# Mutating a minibinder against thioredoxin 1

The target is thioredoxin 1 from Bacillaceae.

Target sequence: MTKPIEITIRKLSKPGCRPCAVLSYAMADIGDQLTQANAVVSEHDITQEPELIAQYGITGVPVMIYERNGVEVARLSGMVSAEEILEAVEYAKEVR

Starting binder: SLYNFVEVVIIELPGGRYIVTFTFRGRTREVEFKINDDSDKEMFKLLDKVVAEKKKFVKEVMQ

Computed backbone of the complex, before any changes:
């Protein structure tokens, strides 16, 4: 079995954040494409995990942190299109 | 191709107002948007406008 590169996308958000909800809708819409690209999304509420703020140096939500083997290789912030989300997955796989 | 990611900060204000600040290569642009309600349709229109403004901003900075 060839093991494809897996990208973990950490979506940092908080309750009541409408831009965060829109991002979640966009990510759900492309769920099959994310799966085909071997990208796994995890949701993180920064009010429940406030340590993530300092860890990733975020200034606002939403932020998507793309990790490969536990190392951040890309990030997107604010409002992004489905196309941008998928392009960042491919970028994350190519970063050295 | 465009892995120079734009920092986008969104501030939600009362009355369906959004102040969106884009930062790219030391340049900043701030735009205010307003939506009529919080329906999915209105929020996706906002998304399209923000993405379009981001792309326009990047092209102008890259000139």
């Amino acid at each position: 079995m060839t093991k494809p590169i897996e990208i973990t996308i950490r979506k940092l958000s908080k309750p009541g954040c409408r831009p965060c909800a829109v991002l979640s809708y966009a990510m759900a819409d492309i769920g099959d494409q994310l799966t085909q690209a071997n990208a796994v999304v995890s949701e993180h509420d920064i009010t429940q995990e406030p340590e993530l703020i300092a860890q990733y140096g975020i200034t606002g939500v939403p932020v998507m942190i793309y990790e490969r083997n536990g190392v951040e290789v890309a990030r997107l912030s604010g409002m992004v299109s489905a196309e941008e989300i998928l392009e960042a997955v491919e970028y994350a796989k190519e970063v050295r | 191709s465009l892995y120079n990611f734009v920092e986008v900060v969104i501030i939600e204000l009362p009355g369906g107002r959004y102040i969106v600040t884009f930062t790219f290569r030391g340049r900043t642009r701030e735009v205010e948007f307003k939506i009529n309600d919080d329906s999915d349709k209105e929020m996706f229109k906002l998304l399209d406008k923000v993405v379009a403004e981001k792309k326009k901003f990047v092209k102008e900075v890259m000139q």

All structures and changes in binding described here are computed, and none is confirmed by experiment.

## Round 1: p.Tyr3Glu + p.Leu46Pro

The binder's loop residue Tyr3 rests on target Tyr91, and its helix residue Leu46 on target Met79. What happens when they become glutamate and proline?

Result: The pair is predicted to be severely damaging, and the starting design remains the reference. No reliable bound arrangement emerges. Proline probably disrupts the helix, although neither mutation is tested alone.

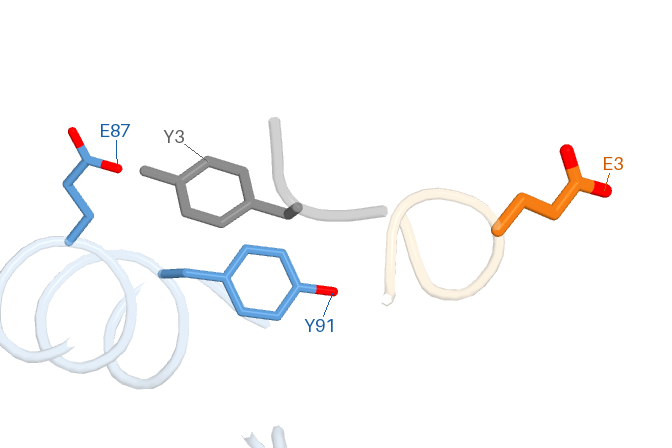
p.Tyr3Glu is overlaid on the earlier pose, with the old side chain gray, the new one orange, and target Glu87 and Tyr91 blue. These views use one predicted model apiece and draw its polar contacts as dashes; the discussion ignores those that don't recur across predictions.

## Round 2: p.Ile10Val + p.Met43Glu

Ile10, on the binder's first strand, touches target Pro19, Gly78 and Met79, while helix residue Met43 meets target Arg18 and Val22. How do valine and glutamate compare?

Result: They bring a large predicted loss. Val10 keeps only target Pro19, and Glu43 forms a salt bridge with target Arg18 but leaves Val22. Binder Asp38 also loses its backbone hydrogen bond to that arginine. The added charge may be poor compensation for nonpolar packing.

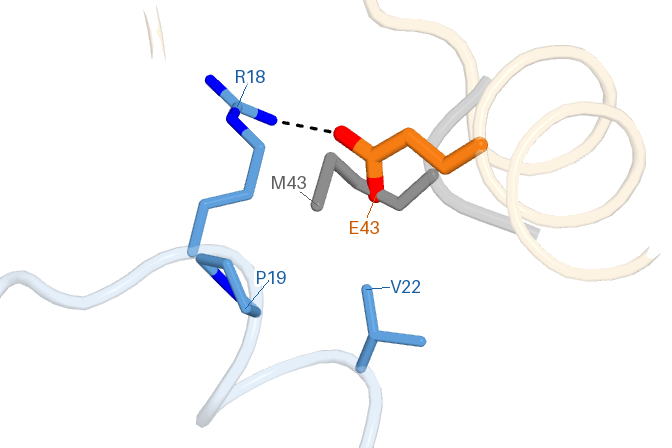
p.Met43Glu is shown with target Arg18, Pro19 and Val22.

## Round 3: p.Tyr3Asp + p.Lys54Thr

Binder Tyr3 lies against target Tyr91. From the binder's helix, Lys54 hydrogen-bonds to the target's Met79 backbone and forms a salt bridge with its Glu84. Can aspartate and threonine stand in?

Result: A large loss is predicted, and the binder cannot be placed with confidence. Threonine is short and uncharged, so it probably supplies neither of the lysine's interactions.

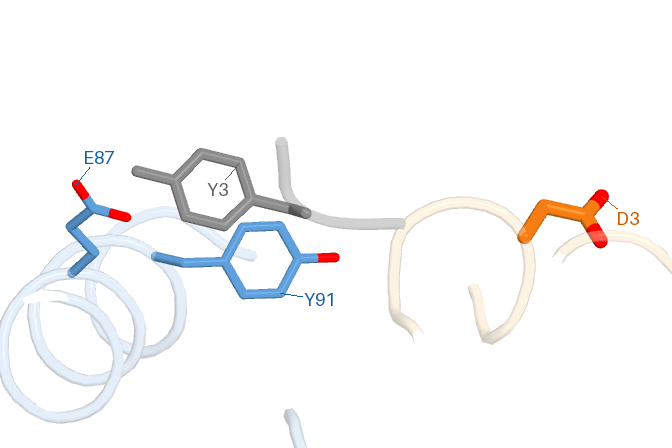
p.Tyr3Asp is laid onto the earlier pose beside target Glu87 and Tyr91.

## Round 4: p.Tyr3Glu + p.Val6Pro

In the binder's opening loop, Tyr3 contacts target Tyr91 and Val6 only grazes target Ser77. What do glutamate and proline do here?

Result: The pair is predicted to be advantageous and becomes the reference. Glu3 has no lasting contact, and Pro6 still grazes Ser77. Binder Asn4 takes over at target Tyr91, binder Asp38 gains a salt bridge to target Arg18, and binder Lys54 settles against target Glu84. Proline may stiffen the loop in a useful shape. Since Glu3 is acceptable here, Pro46 looks the likelier cause of the loss in round 1.

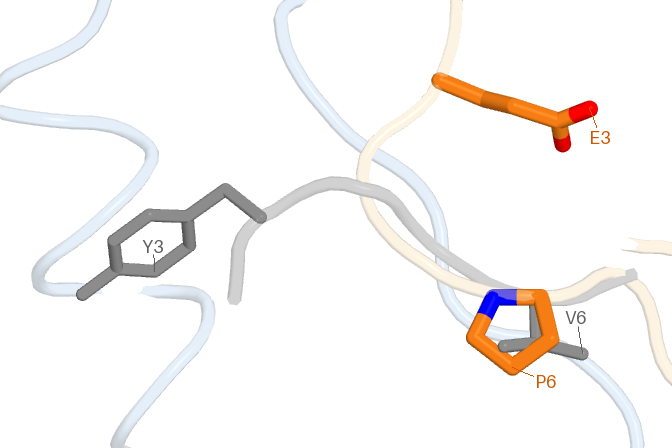
p.Tyr3Glu + p.Val6Pro is shown with the old binder laid onto the new pose and no target residue near enough to draw.

## Round 5: p.Asp38Gln + p.Asp40Met

The binder's loop residue Asp38 pairs with target Arg18, and its helix residue Asp40 touches and hydrogen-bonds to target Tyr25. What follows when both become neutral?

Result: The predicted loss is large, with no dependable model of the complex. Removing both acids probably leaves the positive arginine less well matched, but their separate shares are unknown.

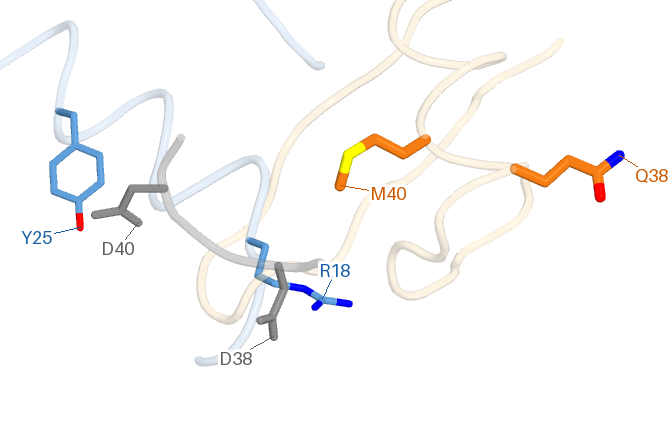
p.Asp38Gln + p.Asp40Met is overlaid on the earlier pose with target Arg18 and Tyr25.

## Round 6: p.Glu12Trp + p.Lys54Tyr

Glu12, on the binder's first strand, forms a salt bridge with target Arg18. Binder Lys54 holds target Glu84 and the Met79 backbone. How do aromatic replacements fare?

Result: They are predicted to be highly damaging, and the binder's position becomes uncertain. Neither side chain can form a salt bridge, which may loosen both ends of the interface.

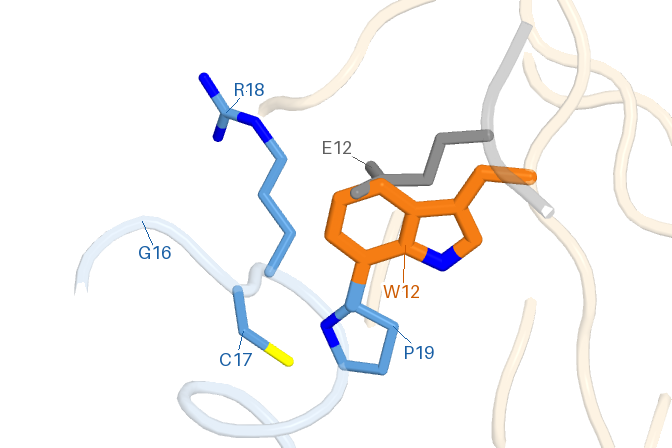
p.Glu12Trp appears with target Gly16, Cys17, Arg18 and Pro19.

## Round 7: p.Glu12Trp + p.Lys54His

Tryptophan again replaces the binder glutamate facing target Arg18. What if histidine replaces the lysine that engages target Met79 and Glu84?

Result: This too gives a large predicted loss without a trustworthy pose. Histidine is shorter than lysine and mostly neutral, so it probably pairs poorly with Glu84. Because both rounds include Trp12, position 54 cannot take the blame alone.

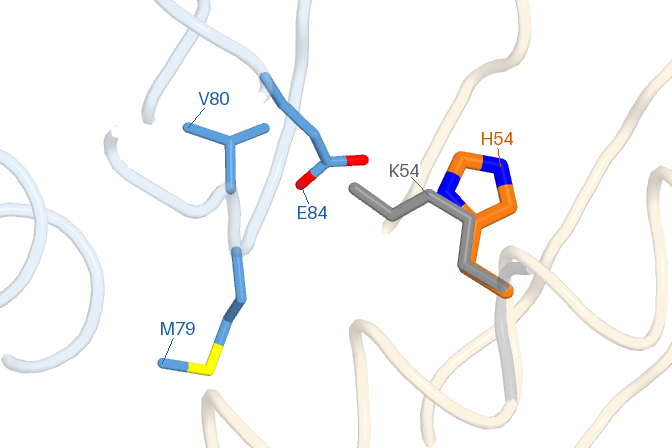
p.Lys54His is laid onto the earlier pose near target Met79, Val80 and Glu84.

## Round 8: p.Phe5Gln + p.Leu46Met

The binder's loop residue Phe5 nestles among target Ala74, Leu76, Ala88 and Tyr91, while its Leu46 touches target Met79. What is the effect of glutamine and methionine?

Result: A loss is predicted. Met46 keeps the Met79 contact, but Gln5 retains only target Leu76 and adds a hydrogen bond to target Glu84. Binder Leu2 moves onto target Ala88 and Tyr91. This largely nonpolar patch probably suits a ring better than an amide.

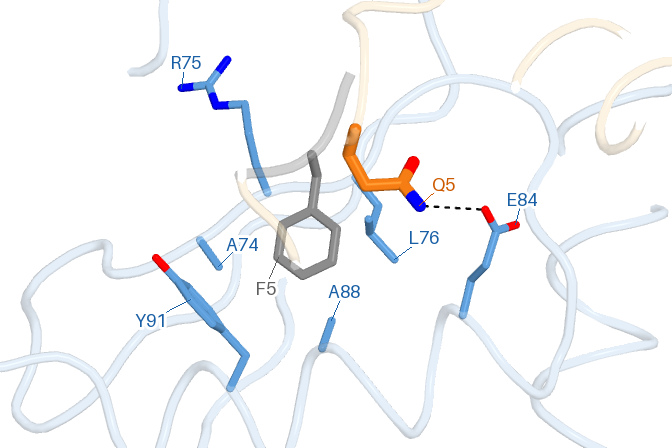
p.Phe5Gln is shown among target Ala74, Arg75, Leu76, Glu84, Ala88 and Tyr91.

## Round 9: p.Glu12Gln + p.Val51Asp

Binder Glu12 pairs with target Arg18, and Val51 in the binder's helix lightly brushes target Met79, Val80, Ser81 and Glu84. What comes of removing one negative charge and adding another?

Result: The combination is predicted to be strongly damaging. Gln12 has no stable partner, and binder Asp38 also loses its salt bridge to Arg18. Asp51 sits close to the like charge of Glu84. Lost attraction and new repulsion plausibly both contribute.

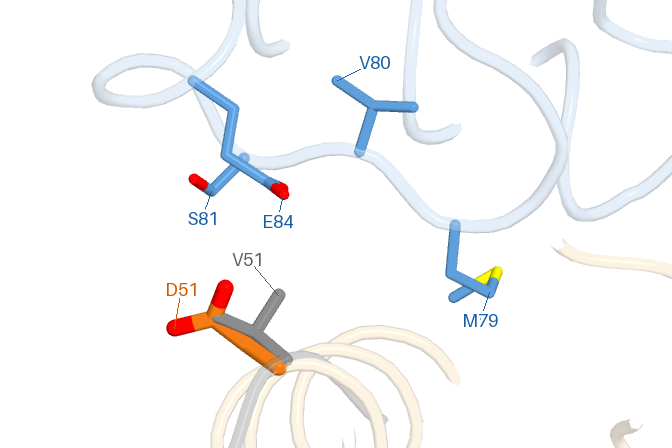
p.Val51Asp is drawn with target Met79, Val80, Ser81 and Glu84.

## Round 10: p.Glu3Tyr + p.Leu47His

Binder Glu3 has no persistent contact, whereas Leu47 in the helix lies against target Val22, Met79 and Val80. How does the design respond to tyrosine and histidine?

Result: The pair is predicted to be tolerated, with essentially no change, so the reference stays. Tyr3 finds no regular partner. His47 still touches Val22 and Met79 and hydrogen-bonds to the Val80 backbone, suggesting that a polar group fits here if it has a partner.

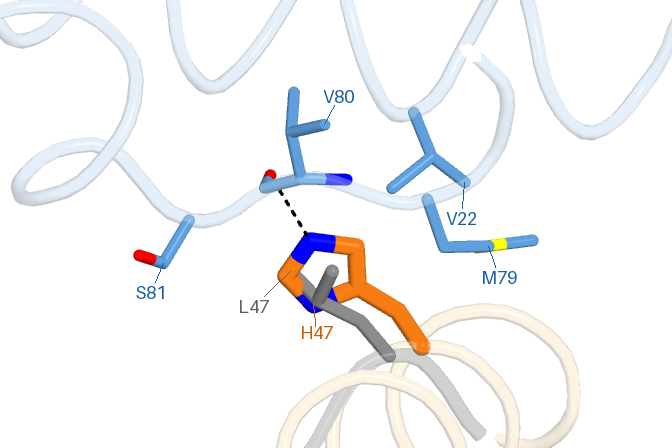
p.Leu47His appears beside target Val22, Met79, Val80 and Ser81.

## Round 11: p.Pro6Lys + p.Leu46Phe

Binder Pro6 skims target Ser77, and binder Leu46 leans on target Met79. What happens with lysine and phenylalanine?

Result: A large predicted loss follows, and no convincing complex is modelled. Lysine may loosen the loop, or the ring may crowd Met79, but there are no contacts to decide between these ideas.

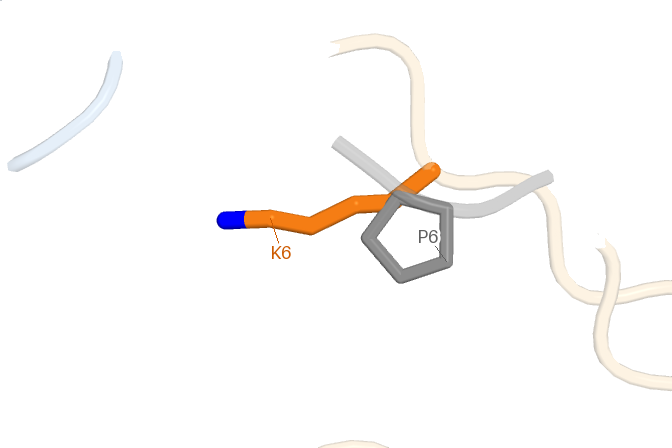
p.Pro6Lys is overlaid on the earlier pose, with no target residue close enough to draw.

## Round 12: p.Leu2Ser + p.Ile10Val

The binder's loop residue Leu2 makes no consistent contact, and its Ile10 covers target Pro19, Gly78 and Met79. What do smaller side chains do?

Result: They yield a predicted gain and enter the reference. Val10 touches Pro19 and Gly78, and binder Val8 gains a backbone-to-backbone hydrogen bond with Gly78, although binder Asp38 loses its salt bridge to target Arg18. Valine may let the strand sit closer, while serine may suit an exposed loop. Valine's presence here also points to Glu43 as the likelier problem in round 2.

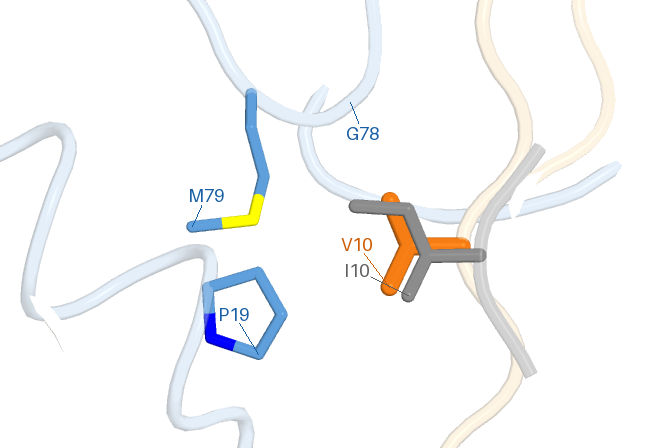
p.Ile10Val is shown against target Pro19, Gly78 and Met79.

## Round 13: p.Asp40Tyr + p.Met43Leu

Binder Asp40 now pairs with target Arg18 and hydrogen-bonds to target Tyr25. Binder Met43 contacts target Arg18, Pro19 and Val22. Can tyrosine and leucine take their places?

Result: Predicted binding is about unchanged, and the reference is kept. Tyr40 rests on target Ala21 and Tyr25, while Leu43 retains Arg18 and Val22. Binder Asp38 regains its salt bridge to Arg18, perhaps offsetting the one lost at position 40.

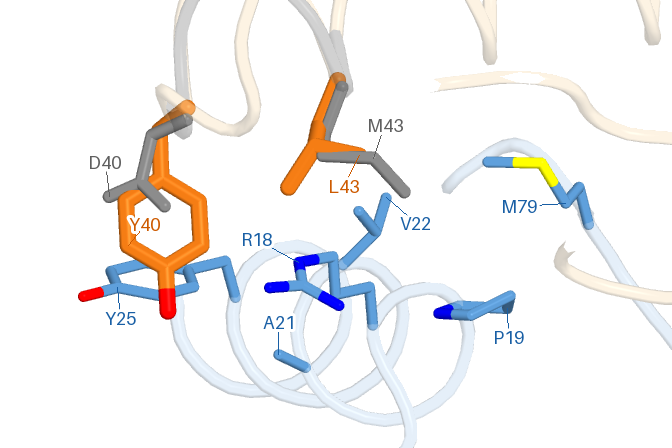
p.Asp40Tyr + p.Met43Leu is drawn with target Arg18, Pro19, Ala21, Val22, Tyr25 and Met79.

## Round 14: p.Tyr18Trp + p.Leu47Asn

Tyr18, on the binder's second strand, touches target Pro19, and binder Leu47 meets target Val22, Met79 and Val80. How do tryptophan and asparagine compare?

Result: This pair is predicted to be advantageous and is carried forward. Trp18 stays on Pro19. Asn47 keeps Val22 and Met79 and hydrogen-bonds to the Val80 backbone. Binder Val51 gains contact with Val80, while binder Val8 loses its hydrogen bond to target Gly78. His47 bonded to Val80 without a net gain, so asparagine's smaller size or tryptophan's broader ring may make the difference.

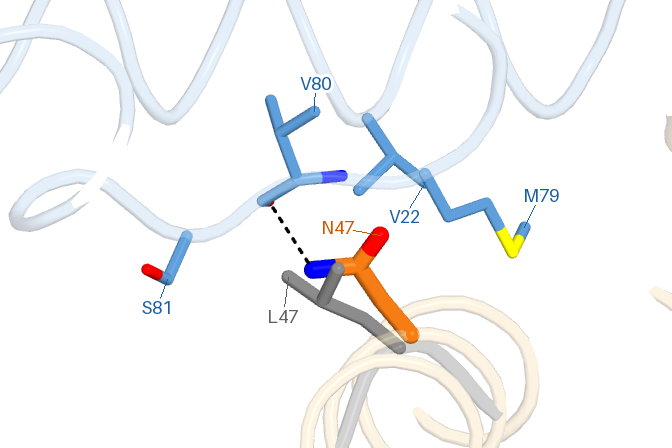
p.Leu47Asn is shown with target Val22, Met79, Val80 and Ser81.

## Round 15: p.Glu7Asp + p.Lys54Arg

Glu7, on the binder's first strand, just reaches target Thr59 and Ser77, and binder Lys54 engages target Met79 and Glu84. What follows from mutations that preserve both charges?

Result: The predicted loss is large. Asp7 only grazes Ser77. Arg54 keeps the hydrogen bond and salt bridge, but lies against target Val80 instead of Glu84. These modest shifts do not explain the size of the loss.

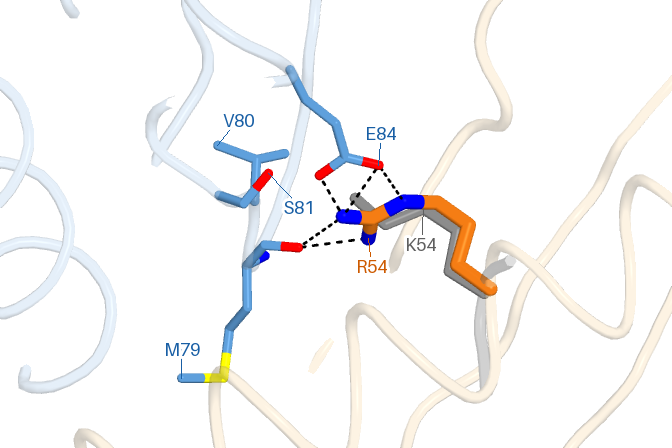
p.Lys54Arg appears with target Met79, Val80, Ser81 and Glu84.

## Round 16: p.Pro6Thr + p.Phe44Asn

Binder Pro6 brushes target Ser77, and Phe44 in the binder's helix covers target Val22 and Tyr25. What do threonine and asparagine bring?

Result: They are predicted to be damaging, and the reference stands. Thr6 still brushes Ser77, while Asn44 leaves Tyr25 and scarcely reaches Val22. Lost aromatic packing is a likely cause, though a more flexible loop could contribute.

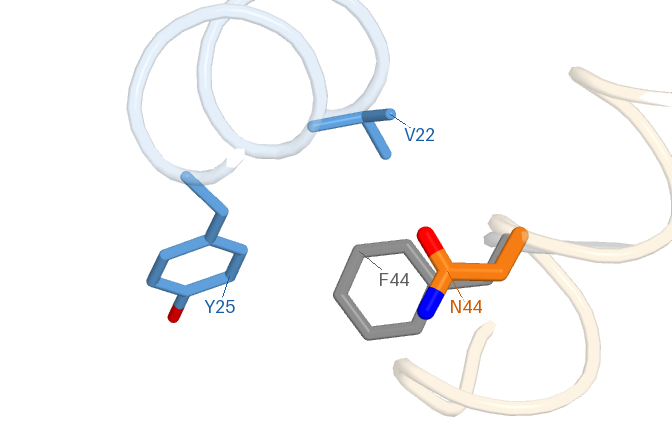
p.Phe44Asn is drawn beside target Val22 and Tyr25.

## The final design: p.Leu2Ser + p.Tyr3Glu + p.Val6Pro + p.Ile10Val + p.Tyr18Trp + p.Leu47Asn

The best design is that of round 14, which includes the mutations of rounds 4 and 12. It shows a large predicted gain over the start, and its interface is modelled with confidence.

Final binder: SSENFPEVVVIELPGGRWIVTFTFRGRTREVEFKINDDSDKEMFKLNDKVVAEKKKFVKEVMQ

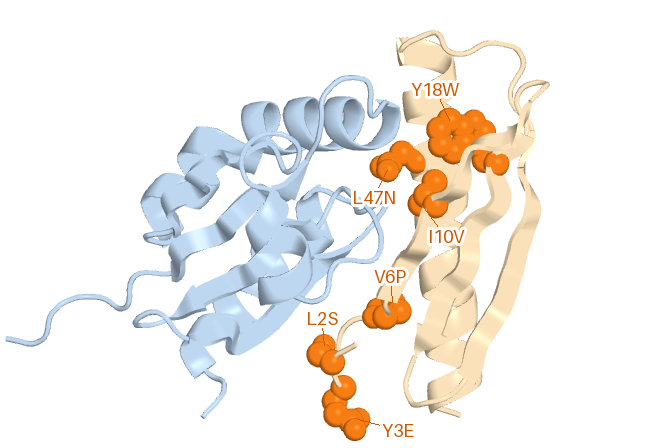
The whole final complex has the target in pale blue and the binder in pale orange, with side chains that differ from the start as orange spheres.

## What this target wants from a binder

The predictions favor nonpolar cover for target Met79, supplied by binder Val10, Leu46 and Val50, with binder Val8 bonding through its backbone to target Ser77. Binder position 47 accepts leucine or a polar side chain that reaches the target's Val80 backbone. Around this centre, they favor binder Phe5 near target Leu76 and Tyr91, binder Trp18 on target Pro19, a nonpolar residue 43 on target Val22, and binder Phe44 on target Tyr25.

At the edges, they favor complementary charges: binder acids such as Asp38 and Asp40 around target Arg18, and binder Lys54 and Lys55 opposite target Glu84 and Glu83, respectively. Position 40 can take tyrosine when Asp38 remains.

They argue against proline in the helix, an acid at binder position 43 or 51, polar replacements for Phe5 or Phe44, and replacing Pro6, Glu12 or Lys54. Every round pairs its mutations, so each of these single-position preferences is an inference.